The target was the ATPase/histidine kinase/DNA gyrase B/HSP90 domain protein of Candidatus Giovannonibacteria.

Target sequence, possibly a single domain: MKKILIIDDDRDFSRLLIGLLSKKYKIFAAYDGEEGLLKTNEIKPDLIILDLKMPKMNGIEFLKKIQTGNQTGELPIPILIVSNLDDTEKISEGIALGVRGYIIKSEENFLTIEQDIDRILL

Starting nanobody, numbered sequentially along the chain: QVQLQESGGGLVQAGGSLRLSCAASAANISKYLFGWYRQAPGKERAAAAAASPNGKSTAADSVKGRFTISRDNAKNTVYLQMNSLKPEDTAVYYCAAGDPRRPGPVYWGQGTQVTVSS

Folding the sequences together gives this model.
Amino acid sequence: MKKILIIDDDRDFSRLLIGLLSKKYKIFAAYDGEEGLLKTNEIKPDLIILDLKMPKMNGIEFLKKIQTGNQTGELPIPILIVSNLDDTEKISEGIALGVRGYIIKSEENFLTIEQDIDRILL
Amino acid sequence: QVQLQESGGGLVQAGGSLRLSCAASAANISKYLFGWYRQAPGKERAAAAAASPNGKSTAADSVKGRFTISRDNAKNTVYLQMNSLKPEDTAVYYCAAGDPRRPGPVYWGQGTQVTVSS
């Protein structure tokens, strides 16, 4: 069963994703970028779902730390950004850092989020 | 649906320059996120540069200072200026786009080959 790590300080959003995805995937959660780094190393997930706005260490800082720790200079794991619409500058920065894609947080996009994840993992 | 067509690839000697173009059709792209990606032989496709709708841009570390993404909204076209080219820049280069209000990026060009000889 493929493993997904959700890194997002919004606990309600993480609970929603767990409810949508747990039948098909093994889901882990972290609630800030520092916890996300530790759990990435511990769990070695097959996909990271990453929010850009978080306390302590934001999503762009997380991406830079994971990229710097990888000797190829590339992201070692597929990463999918989840973000609010007004973060388009940070989304483009994440793309240049090598993320696989992005999803804007909305009810419409969450209706299809499993399909988007399946395209990455299956 | 947005259609993307890359052009401007070819053979160039190390230290040279190329400018790639990505012409978009079927939609006005002024509000889109854009990226240039590349796939070298035996490697996975990787981002080289990306730009937000308001013109802020970022290059990947491997090409920082050498590659610049830009756009001309009047021509519905995005560019990648590639300077100080190295043999390791040899790859198929793809333009990609996404509407920031939808999951993306979802629109991809067919790719253009860039070959840098030593």
């Amino acid at each position: 069963m493929k493993k997904i790590l959700i890194i997002d300080d919004d606990r309600d959003f993480s609970r929603l994703l767990i409810g949508l995805l747990s039948k098909k995937y093994k889901i882990f959660a972290a609630y800030d970028g520092e916890e996300g780094l530790l759990k990435t190393n511990e769990i070695k997930p097959d996909l990271i779902i990453l929010d850009l706005k978080m306390p302590k260490m934001n999503g762009i800082e997380f991406l830079k730390k994971i990229q710097t720790g990888n000797q190829t200079g590339e992201l070692p794991i597929p990463i999918l950004i989840v973000s609010n619409l007004d973060d388009t500058e940070k989304i483009s920065e994440g793309i240049a850092l090598g993320v696989r894609g992005y999803i804007i947080k909305s009810e419409e996009n969450f209706l299809t989020i499993e399909q988007d994840i399946d395209r990455i993992l299956l | 649906q947005v259609q993307l067509q890359e052009s401007g690839g070819g053979l160039v000697q190390a230290g040279g320059s190329l400018r790639l173009s990505c012409a978009a059709s079927a939609a006005n792209i002024s509000k889109y996120l854009f990226g240039w990606y590349r796939q070298a032989p035996g490697k996975e496709r990787a981002a080289a540069a990306a730009a937000s709708p308001n013109g802020k841009s970022t290059a990947a570390d491997s090409v920082k200072g050498r590659f610049t993404i830009s756009r001309d909204n009047a021509k519905n076209t995005v560019y990648l200026q590639m300077n100080s080219l190295k043999p390791e820049d040899t790859a198929v280069y793809y333009c990609a786009a996404g509407d920031p209000r939808r999951p993306g990026p979802v629109y991809w060009g067919q790719g253009t080959q860039v070959t840098v000889s030593s």

All structures and binding effects here were computed, not measured, and may be mistaken.

The first trial made the substitution L33I in CDR1, where the binder's leucine touched the target's Thr88, Ile91 and Tyr102. The variant was predicted to bind about as tightly as the reference, the best design so far, which remained the starting nanobody. Isoleucine kept Thr88 and Ile91 and exchanged Tyr102 for Ser92, apparently an even trade.

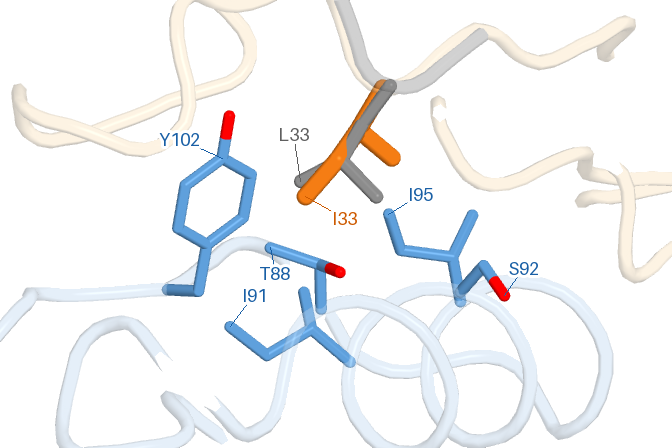
L33I beside target Thr88, Ile91 and Tyr102, with the old side chain gray, the new one orange and target residues blue. Only one of the repeated predictions is pictured each time, with dashes for its possible hydrogen bonds; some don't hold up in repeat predictions, and the text doesn't count them.

L33S replaced the same leucine with a small polar residue. The likely result was much worse binding, and the reference stood. No reliable binding arrangement emerged, which suggested that this patch needed hydrocarbon bulk.

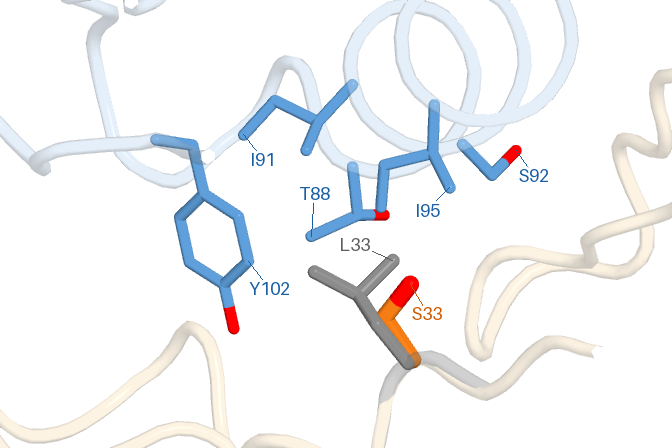
L33S laid onto the earlier design's pose, near target Thr88, Ile91 and Tyr102.

P100G altered a CDR3 proline that rested against the target's Thr88. Predicted binding improved greatly, and this design became the reference. The binder shifted, and its Gly100 backbone formed hydrogen bonds with target Tyr102, Ile104 and Asn109. Binder Pro103 took over from Gly104 in pairing with the target's Tyr102 backbone. Glycine has the amide hydrogen and flexibility that proline lacks, which probably let the loop lie closely along the target's strand.

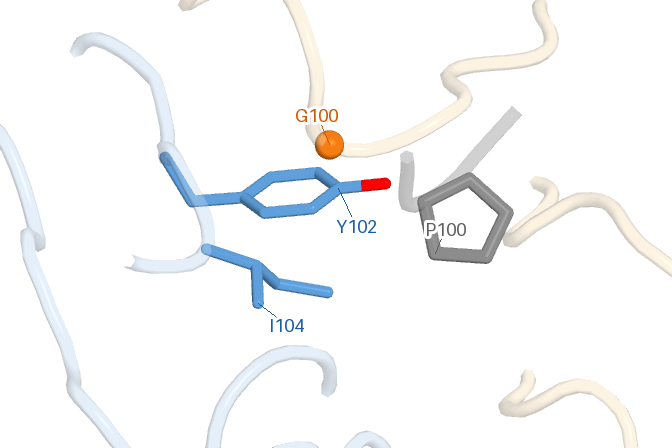
P100G near target Tyr102 and Ile104, with the old binder laid onto the new pose.

R102N+P103Y changed two CDR3 residues. The arginine lay near the target's like-charged Arg119, while the proline touched target Leu80, Ile103 and Asp116. Under the pair, predicted affinity went down, and neither was kept. The pose shifted: asparagine hydrogen-bonded to target Asp116 and the Tyr102 backbone, and tyrosine lay against Ile91, Tyr102 and Ile104. Losing the proline's seat may have outweighed any relief of repulsion, but the two effects could not be separated.

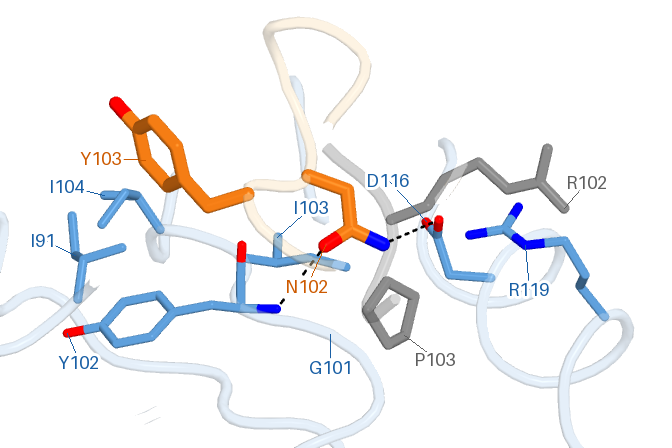
R102N+P103Y near target Tyr102, Ile103, Asp116 and Arg119, with the old binder laid onto the new pose.

R101K exchanged a CDR3 arginine that leaned on the target's Asn109. The binder bearing it was expected to engage the target about as tightly as the reference, and it was not adopted. Lysine preserved the charge and the contact, so either long, basic side chain seemed to serve.

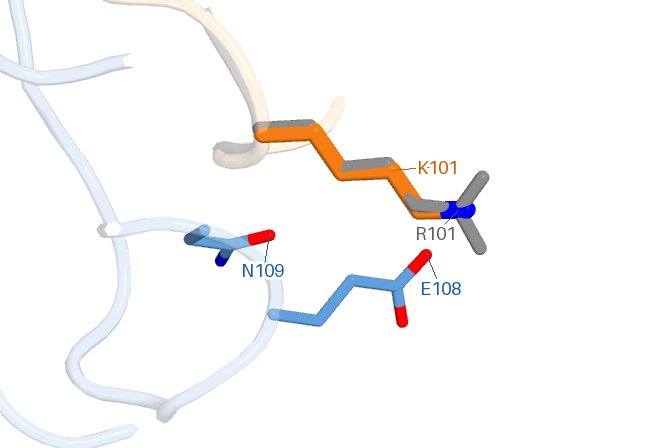
R101K beside target Glu108 and Asn109.

K56V replaced a CDR2 lysine lying against the target's Glu89. The prediction was for worse binding, and lysine stayed. Valine still touched Glu89, but it probably forfeited the attraction of a positive charge for this acidic face of the helix.

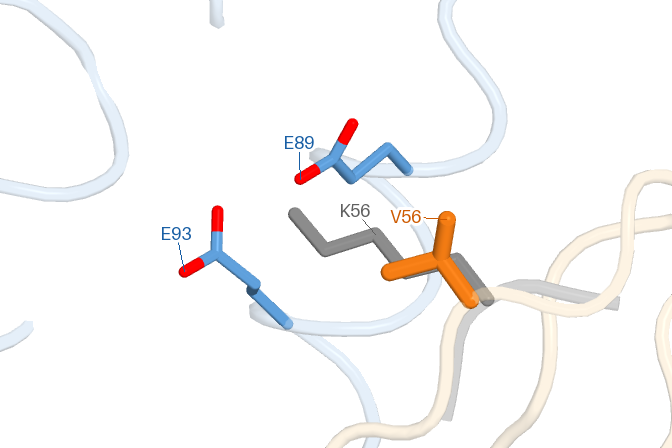
K56V beside target Glu89 and Glu93.

G100Y put an aromatic ring on the CDR3 glycine whose backbone bonded to target Tyr102, Ile104 and Asn109. Computed binding deteriorated sharply, and glycine was retained. Tyrosine reached target Thr88, Ile91, Tyr102 and Ile104, but the hydrogen bond to Tyr102 vanished, and binder Leu33, Ser52 and Pro53 each lost a contact. The ring may have propped the surfaces apart. Like proline, it suited this position much less well than glycine.

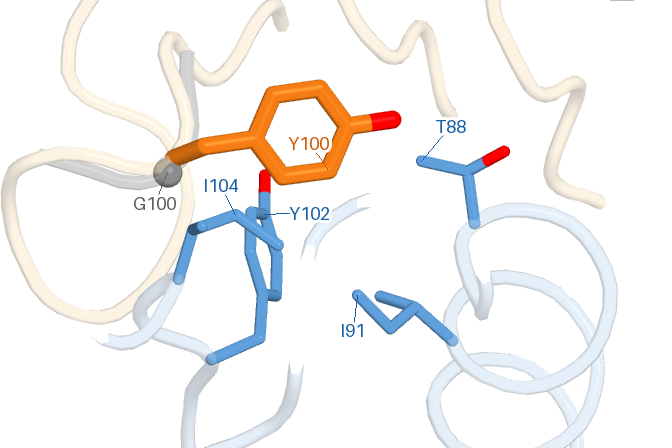
G100Y among target Thr88, Ile91, Tyr102 and Ile104.

P53F enlarged a CDR2 proline that touched the target's Thr88. Modelled affinity fell steeply, leaving the reference unchanged. The binder took a different pose, with phenylalanine against target Gly101 and Asp116 and its backbone paired with Tyr102. The original arrangement may have depended on proline's compactness or its restraint of the loop.

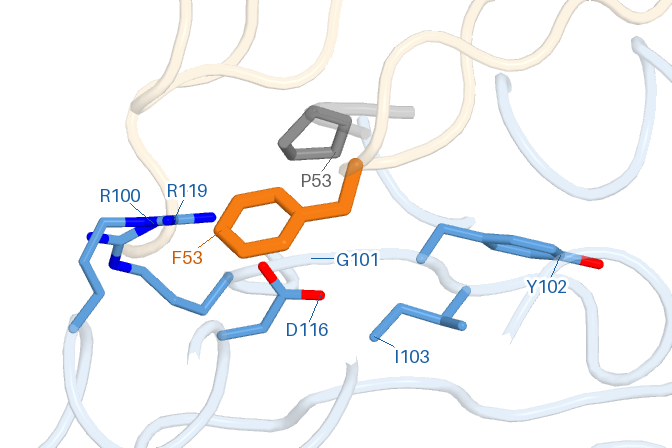
P53F near target Gly101, Tyr102 and Asp116, with the old binder laid onto the new pose.

D99G removed a CDR3 side chain from a residue that only grazed the target's Tyr102. The variant was predicted to bind far less tightly and was discarded, with no dependable pose found. So slight a contact did not explain the loss, although a third consecutive glycine may have left the loop too flexible.

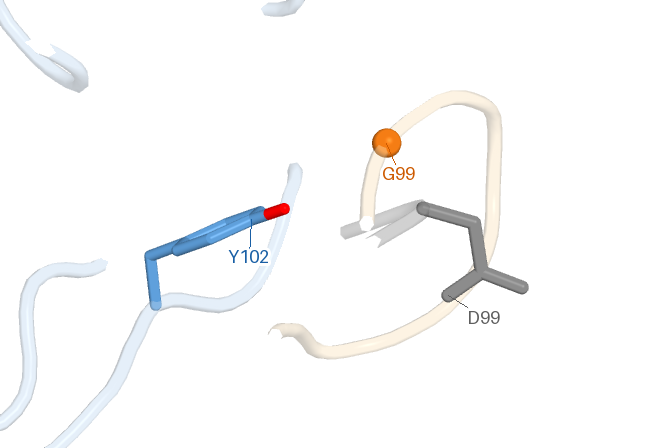
D99G near target Tyr102.

L33I was tried again, now alongside Gly100, with the CDR1 leucine touching target Ile91, Ser92, Ile95 and Tyr102. The forecast was better binding, and the variant became the reference. Isoleucine contacted Thr88, Ile91 and Tyr102. Since the same substitution had earlier been neutral, its branched shape perhaps suited the shifted pose in particular.

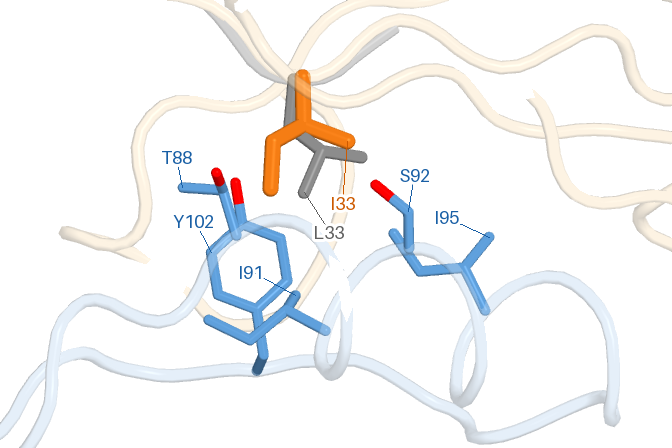
L33I among target Thr88, Ile91, Ser92, Ile95 and Tyr102.

T58F replaced a CDR2 threonine that met the target's Glu93 and Ala96. Predicted binding improved, and the substitution was carried forward. Phenylalanine lay across target Glu89, Ser92 and Glu93. Its flat ring probably covered the helix surface, including the glutamates' hydrocarbon stems, more fully than threonine could.

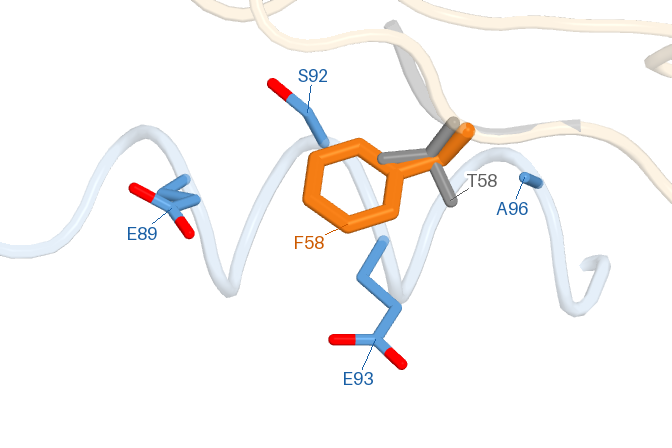
T58F beside target Glu89, Ser92, Glu93 and Ala96.

F34M+R101K combined changes to a CDR1 phenylalanine with no persistent target contact and the CDR3 arginine beside target Asn109. Expected affinity went up, and both entered the reference. Methionine likewise made no lasting contact, and lysine kept Asn109. Elsewhere, binder Ser52 reached target Thr88, and framework Asp61 hydrogen-bonded to target Gln67. R101K alone had been neutral in an earlier background, so an indirect effect of methionine was plausible, though never tested separately.

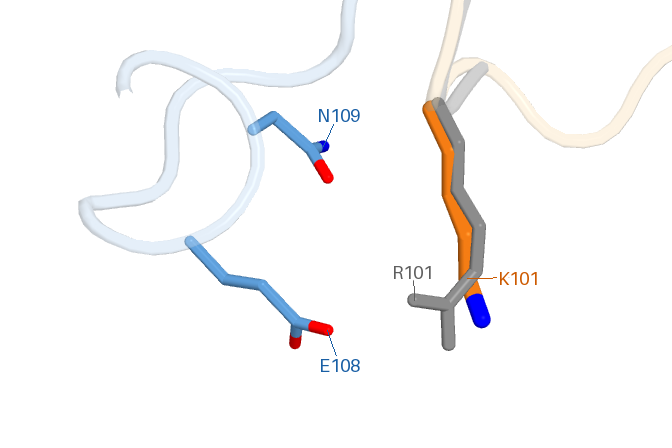
The R101K substitution beside target Glu108 and Asn109.

P103F replaced the CDR3 proline seated against target Leu80, Ile103 and Asp116. This binder was predicted to engage the target less tightly than the reference and was set aside. Phenylalanine added target Val82, Gly101 and Ile113 to its neighbours, but the backbone pairing with Tyr102 was lost, as was the distant bond to Gln67. Proline's hold on the loop probably mattered more than extra buried surface, consistent with the earlier tyrosine variant.

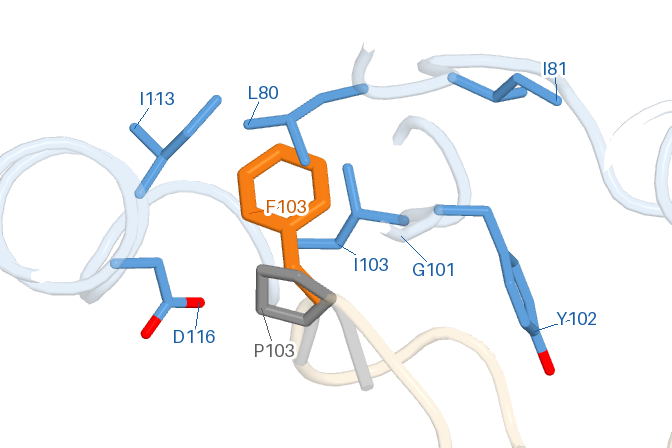
P103F among target Leu80, Tyr102, Ile103, Ile113 and Asp116.

F58L exchanged the CDR2 ring that spanned target Glu89, Ser92 and Glu93. The likely outcome was far worse binding, so phenylalanine remained. Leucine touched only Glu93. Hydrophobicity alone appeared insufficient without the ring's breadth.

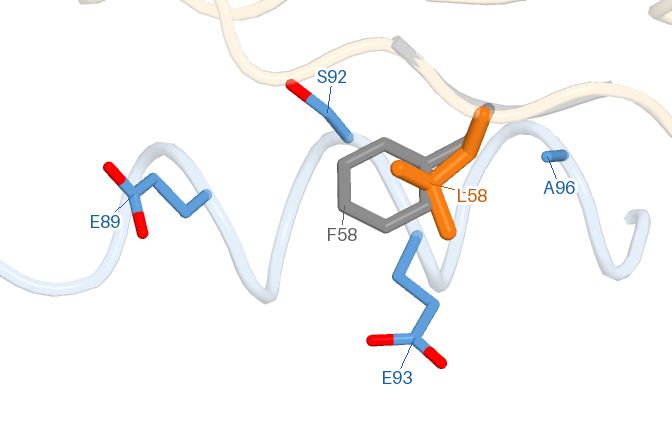
F58L beside target Glu89, Ser92, Glu93 and Ala96.

A50Y enlarged a CDR2 alanine facing the target's Ser92 and Ile95. Computed binding deteriorated greatly, and the reference stood. Tyrosine touched the same residues, while binder Ser52 lost target Thr88 and binder Asn54 lost its hydrogen bond to target Glu89. Binder Lys56 gained a salt bridge to that glutamate, but it apparently could not offset the crowding.

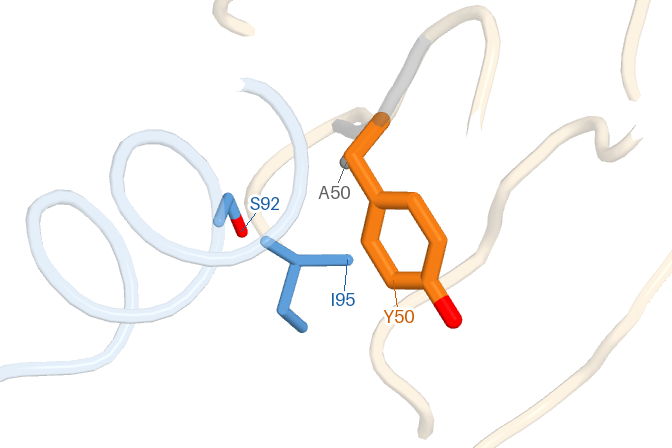
A50Y against target Ser92 and Ile95.

S52T added a methyl group to a CDR2 serine that touched target Thr88 and Glu89 and bonded through its backbone to Ser92. Predicted affinity went down, and serine was kept. Threonine retained only Glu89. The Lys56 salt bridge appeared here too, but hydrogen bonds from binder Asn54, Asp61 and Asp99 were lost. Even modest bulk seemed to disturb this close fit.

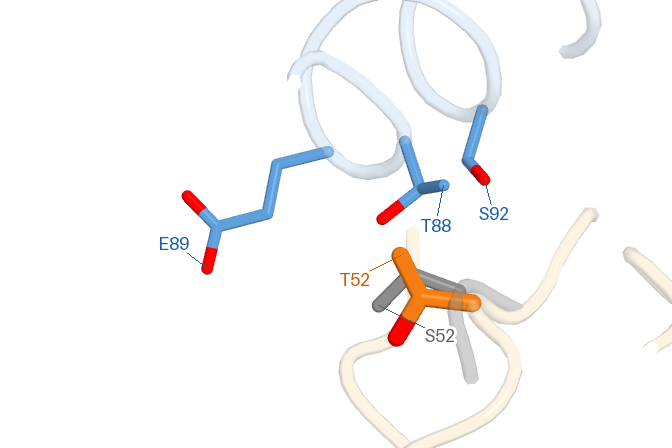
S52T beside target Thr88, Glu89 and Ser92.

The best design carried L33I+F34M+T58F+P100G+R101K. It was predicted to bind far better than the starting nanobody, with a confidently modelled interface.

Final sequence: QVQLQESGGGLVQAGGSLRLSCAASAANISKYIMGWYRQAPGKERAAAAAASPNGKSFAADSVKGRFTISRDNAKNTVYLQMNSLKPEDTAVYYCAAGDGKRPGPVYWGQGTQVTVSS

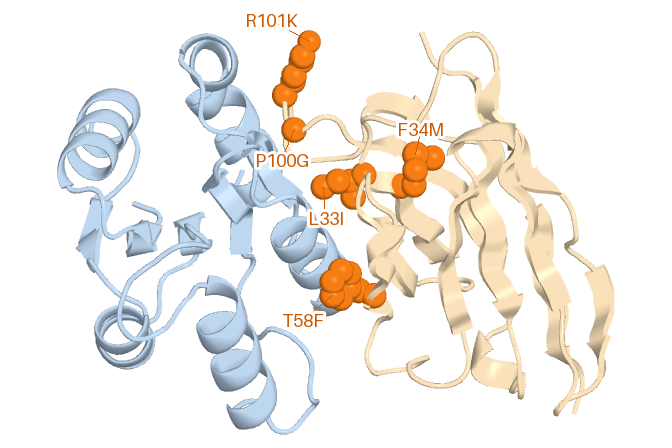
The final complex, with the target pale blue, the binder pale orange and side chains that differ from the start as orange spheres.

The predictions favored a binder that engaged two features of the target. Along the strand from Tyr102 to Ile104, they favored backbone hydrogen bonding from CDR3, with glycine at binder position 100, proline at 103 and aspartate retained at 99. Arginine or lysine served at 101, and binder Arg102 formed a salt bridge with target Asp116 despite the nearby Arg119.

On the target helix from Thr88 to Ala96, they favored a branched hydrophobic residue at binder position 33, preferably isoleucine, and a broad ring at 58. The compact Ala50, Ser52 and Pro53 of the binder suited the close approach, while its Asn54 and Lys56 complemented target Glu89. Methionine at 34 was favored only as tested, together with Lys101.

The predictions argued against added bulk at binder positions 50, 52, 53, 100 and 103, and against serine at 33, valine at 56, leucine at 58 and glycine at 99. A larger side chain that touched more of the target was a poor exchange when it cost the backbone hydrogen bonds along the strand.